# Nanobody substitutions against the chromosome partition protein Smc

Target, Smc from Burkholderiaceae (possibly a single domain): MENTPVLGNFQINLPAPNGASLSVSGYIYGDESLTSLTERMDMLREALESQQRALELPVLEERLVQLERTREQVMSAYADLLEKQKQKQLATTEKPHLRNYPLQIKQIEEEIAKGRSKVAEFRKAA

Starting nanobody: QVQLVESGGGLVQPGRSLRLSCAASGYNIEYYIMAWYRQAPGKQRELVASILPDGRTNYADSVKGRFTISRDNGKNTVYLQMNSLKPEDTAVYYCNVIIYDYWGQGTQVTVSS

The site is mostly helical, lying largely along target residues 55–80 and 93–111. The binder meets it with all three CDR loops and part of its framework. Numbering runs sequentially along each chain, without an antibody scheme.

All structures and binding effects here are computed estimates, not measurements. Each design is built from and compared with the current lead, initially the starting nanobody.

## R56W

Q: What does R56W in CDR2 do?

A: It is expected to reduce affinity. Binder R56 forms a salt bridge with target D80, hydrogen-bonds to target S76 and rests on target A77. Tryptophan cannot supply the positive charge, and the variant has no reliable placement.

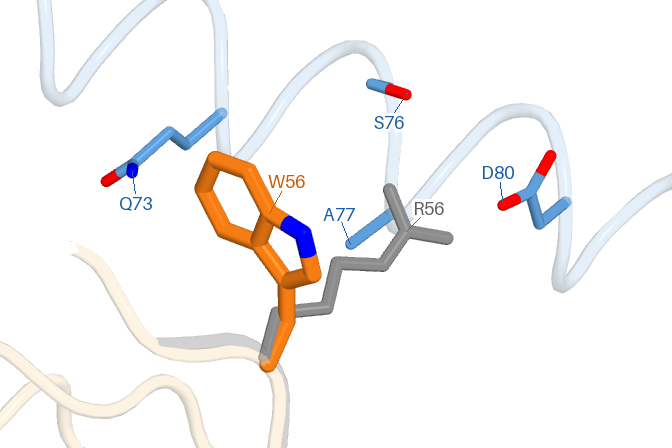
R56W laid onto the earlier design's pose near Q73, S76, A77 and D80, with the old side chain gray, the new one orange and target residues blue. Each close-up shows one of several predicted models, with close polar atoms joined by dashes; some don't hold up in repeat predictions, and the text doesn't count them.

## S50W

Q: How does S50W in CDR2 fare?

A: It underperforms in silico. Binder S50 only grazes target Q73, and with tryptophan the binding mode becomes uncertain. There may be too little room for so large a ring.

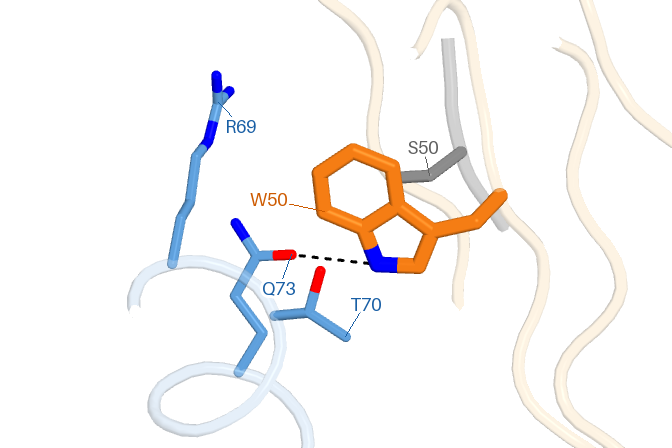
S50W with target R69, T70 and Q73.

## L52A

Q: What follows from L52A in CDR2?

A: The substitution is predicted to destabilize the complex. Binder L52 lies against target Q73, while the alanine variant finds no convincing pose. A lone methyl group probably leaves this spot underfilled.

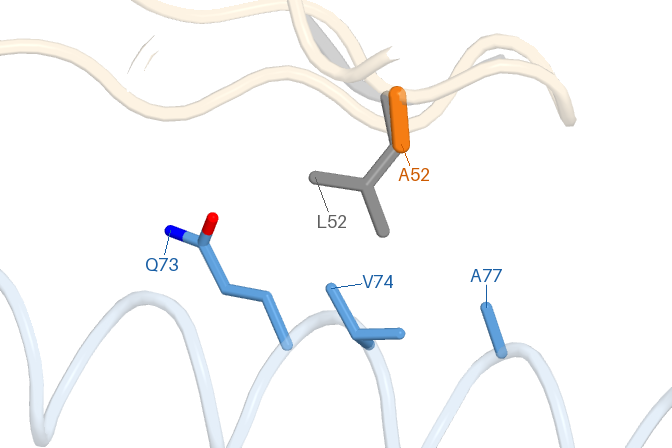
L52A with target Q73, V74 and A77.

## S50T and I99N

Q: What happens with S50T in CDR2 and I99N in CDR3?

A: Predicted affinity is essentially unchanged, and the current lead stays. Binder T50 brushes target Q73 as serine does. Binder N99 meets target E111, giving up isoleucine's packing on target I108 and backbone hydrogen bond to target R63. New CDR2 contacts with target R69, Q73 and S76 may offset those losses.

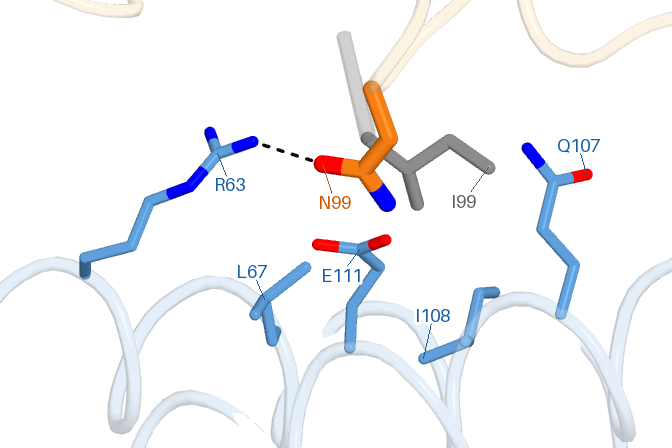
I99N with target R63, L67, Q107, I108 and E111.

## P53Y and I99R

Q: How do P53Y in CDR2 and I99R in CDR3 compare with the current lead?

A: The pair underperforms in silico, with no dependable pose. Binder P53 nestles against target H97 and Y101, and binder I99 against target I108. Tyrosine adds bulk and removes proline's backbone restraint, while arginine brings charge to a nonpolar contact. Either could be responsible.

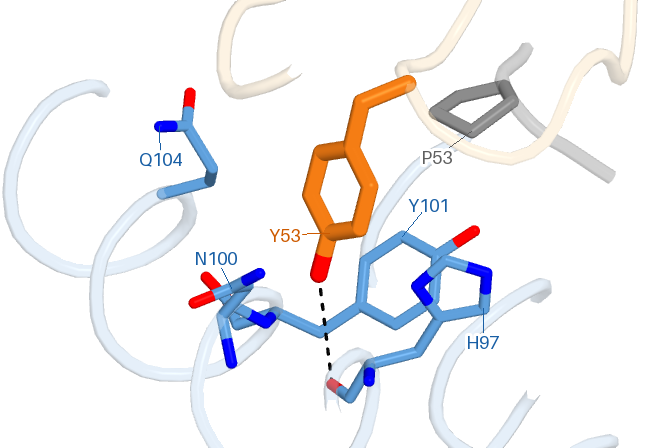
P53Y with target H97, N100, Y101 and Q104.

## D54R

Q: What is the effect of D54R in CDR2?

A: Affinity is expected to fall. Binder D54 has only glancing contact with target A77 and Y101, yet the arginine variant cannot be placed with confidence. Those contacts do not explain the result, though aspartate may help shape the loop.

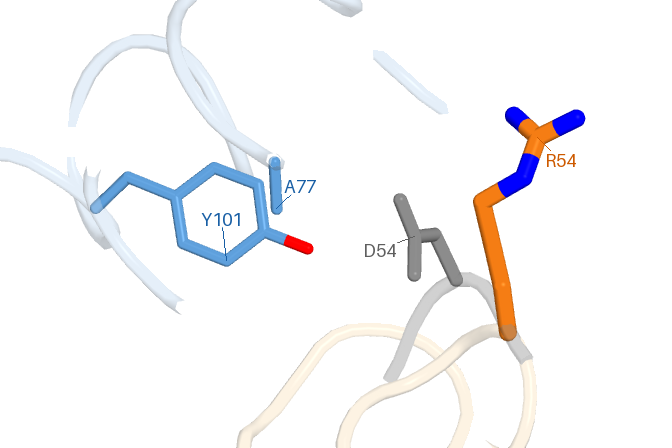
D54R with target A77 and Y101.

## Y31R and I33W

Q: What do Y31R and I33W do in CDR1?

A: Together they are predicted to destabilize the complex. Binder Y31 packs against target P96 and H97, its backbone hydrogen-bonding to target Q104, and binder I33 touches target V74. The variant's pose is unresolved. Losing the tyrosine ring or crowding the valine could each account for this.

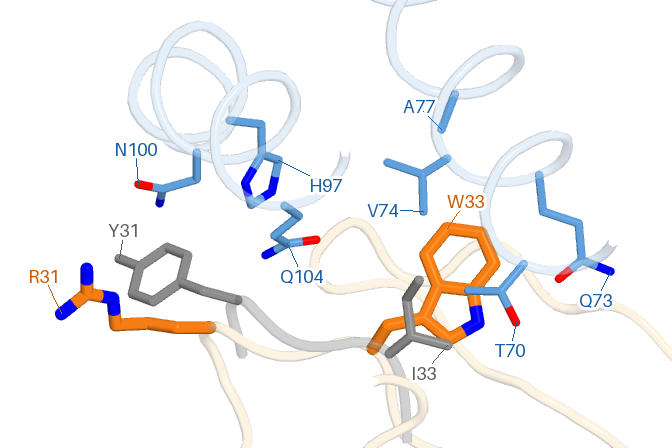
Y31R and I33W with target T70, V74, H97 and Q104.

## I33G and S50L

Q: How does I33G in CDR1 fare alongside S50L in CDR2?

A: This design underperforms in silico and has no clear binding mode. Glycine removes the binder side chain that covers target V74, while leucine puts a larger, nonpolar group near target Q73. Their effects cannot be separated.

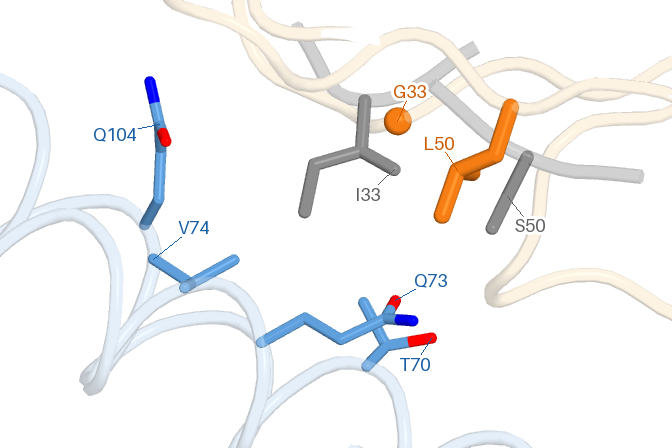
I33G and S50L with target T70, Q73, V74 and Q104.

## R56G

Q: What does R56G in CDR2 do?

A: Glycine is expected to reduce affinity, and no trustworthy pose emerges. It leaves nothing to reach target S76, A77 or D80. Since both a bulky residue and a tiny one fare worse here, arginine's charge and hydrogen bonding probably matter beyond its size.

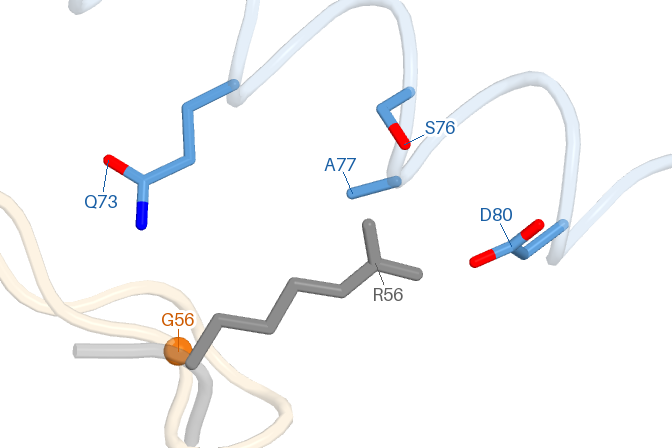
R56G with target Q73, S76, A77 and D80.

## R56D and N58F

Q: What comes of combining R56D and N58F in CDR2?

A: The combination is predicted to destabilize the complex, whose arrangement becomes uncertain. Aspartate would face target D80 with a like charge in place of the salt bridge. That could suffice, so little can be inferred about phenylalanine replacing binder N58 against target Q73.

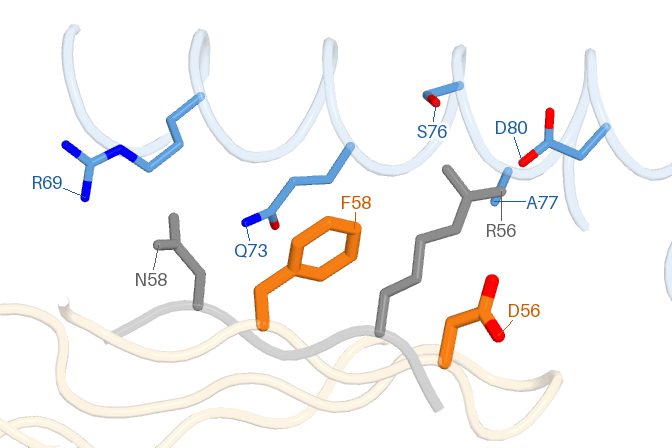
R56D and N58F with target R69, Q73, S76 and D80.

## I98L

Q: What is the effect of I98L in CDR3?

A: It is expected to enhance affinity, and this design becomes the current lead. Both isomers rest on target T70. Elsewhere, binder R56 gains packing on target S76 and a hydrogen bond to the backbone of target Q73, and the backbone of binder T57 also bonds to that glutamine. Leucine's different branching may let the whole nanobody seat better.

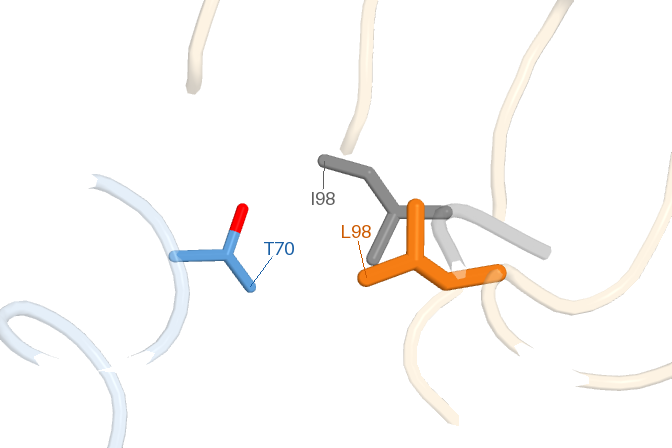
I98L with target T70.

## Y100T

Q: How does Y100T in CDR3 fare?

A: It outperforms the current lead in silico and replaces it, keeping I98L. Neither tyrosine nor threonine holds a steady contact with the target. Binder Q39, in the framework, newly touches target N18, but the local contacts do not explain the gain.

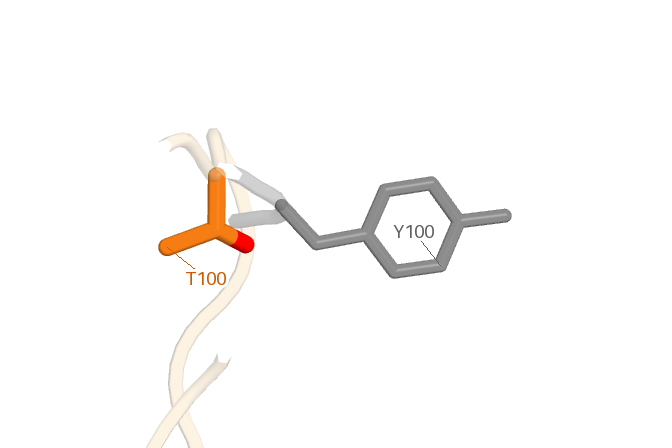
Y100T, with no target residue close enough to be drawn.

## R56S

Q: What follows from R56S in CDR2?

A: Predicted affinity drops. Serine merely skims target Q73, forfeiting arginine's hydrogen bonds to target Q73 and S76 and its salt bridge with target D80. The framework loses contacts too: binder Q39 with target N18, binder Q44 with target E56, and the salt bridge from binder D61 to target R69. This suggests that the arginine steadies the wider interface.

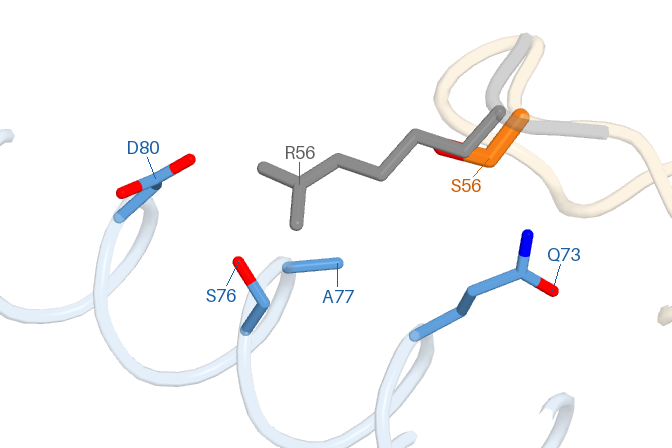
R56S with target Q73, S76, A77 and D80.

## E30S and D54M

Q: What happens with E30S in CDR1 and D54M in CDR2?

A: The design underperforms in silico. Binder position 30 stays at the fringe of target H97. Binder M54 reaches target E94 and H97, while binder Y31 loses its packing on that histidine. Methionine may displace a useful contact, though E30S could also contribute.

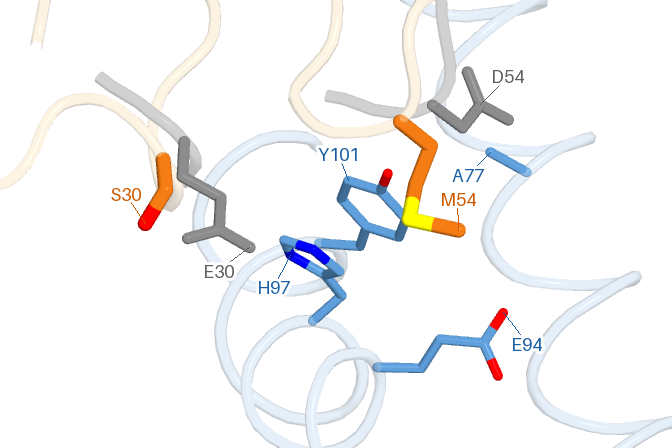
E30S and D54M with target A77, E94, H97 and Y101.

## L52Y

Q: What does L52Y in CDR2 do?

A: It is predicted to destabilize the complex severely. In the current lead, binder L52 fits against target Q73 and V74, whereas tyrosine yields no credible pose. The ring is probably too large for this space on the helix.

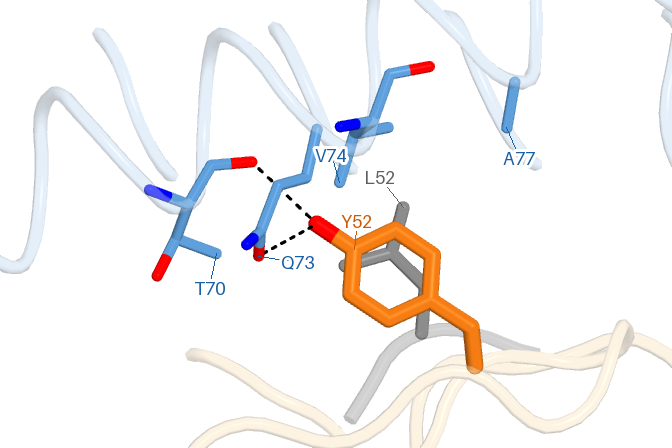
L52Y with target T70, Q73, V74 and A77.

## L52V and T57Q

Q: What comes of pairing L52V and T57Q in CDR2?

A: The pair is expected to enhance affinity, and both substitutions join the current lead. Binder V52 keeps target V74 but releases target Q73, and binder Q57 preserves the backbone hydrogen bond to that glutamine. Binder I33 gains packing on target T70 and V74, and binder S50 now hydrogen-bonds to target T70. Binder R56 loses its hydrogen bonds to target Q73 and S76 and its contact with target A77, but still pairs with target D80.

Valine may let neighbouring residues approach the helix while filling more space than alanine, although neither substitution is tested alone.

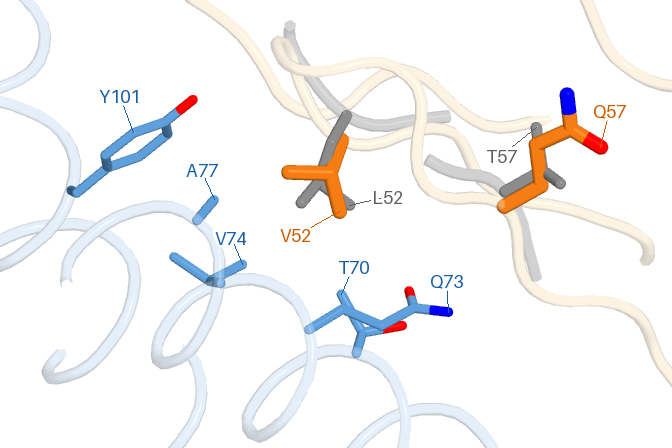
L52V and T57Q with target T70, Q73, V74, A77 and Y101.

## L98E

Q: How does L98E in CDR3 fare?

A: A large drop in affinity is predicted. Binder L98 sits among target L67, T70 and I108, while glutamate scarcely reaches the threonine. Binder Y37 and the backbone of binder L47 lose hydrogen bonds to target R63 and Q66, respectively, and binder Q44 leaves target E56. A carboxylate probably cannot settle into this largely hydrophobic patch.

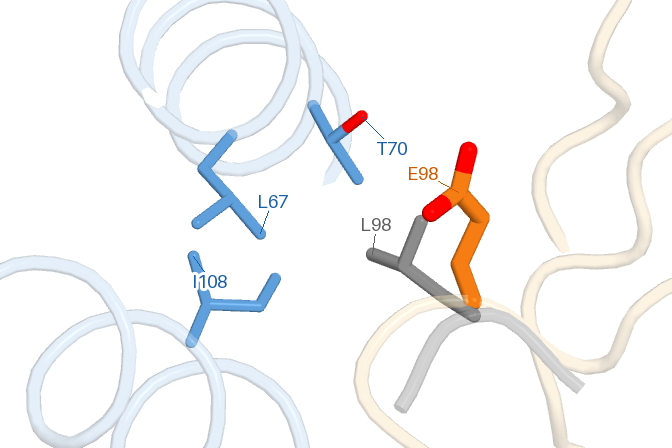
L98E with target L67, T70 and I108.

## The resulting design

The best design carries L52V, T57Q, I98L and Y100T. It far outperforms the starting nanobody in silico, and its interface is predicted with confidence.

Final sequence: QVQLVESGGGLVQPGRSLRLSCAASGYNIEYYIMAWYRQAPGKQRELVASIVPDGRQNYADSVKGRFTISRDNGKNTVYLQMNSLKPEDTAVYYCNVLITDYWGQGTQVTVSS

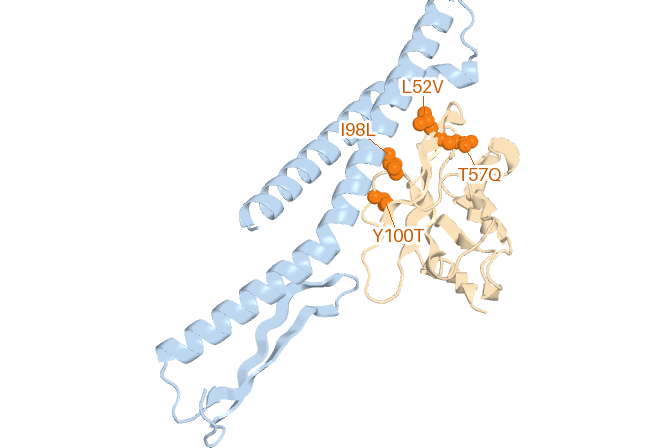
The whole final complex, with the target pale blue, the binder pale orange and side chains that differ from the start as orange spheres.

## What this target wants

The predictions favor arginine at binder position 56, opposite target D80, and leucine at binder position 98, against target L67, T70 and I108. Binder position 52 suits a medium aliphatic side chain beside target V74, with the best result from valine accompanied by binder Q57. Binder position 50 appears to suit a small hydroxyl residue near target T70, and threonine is preferred to tyrosine at binder position 100 for unclear reasons.

Binder Y31 and P53 pack around target H97, binder I33 covers target V74, and binder I99 meets target I108, although these positions are varied only in pairs. The framework adds polar links, from binder Y37 to target R63 and from binder D61 to target R69.

On the binder, the predictions argue against replacing R56, putting glutamate at 98 or arginine at 54, adding large aromatic rings at 50 or 52, and shrinking 52 to alanine.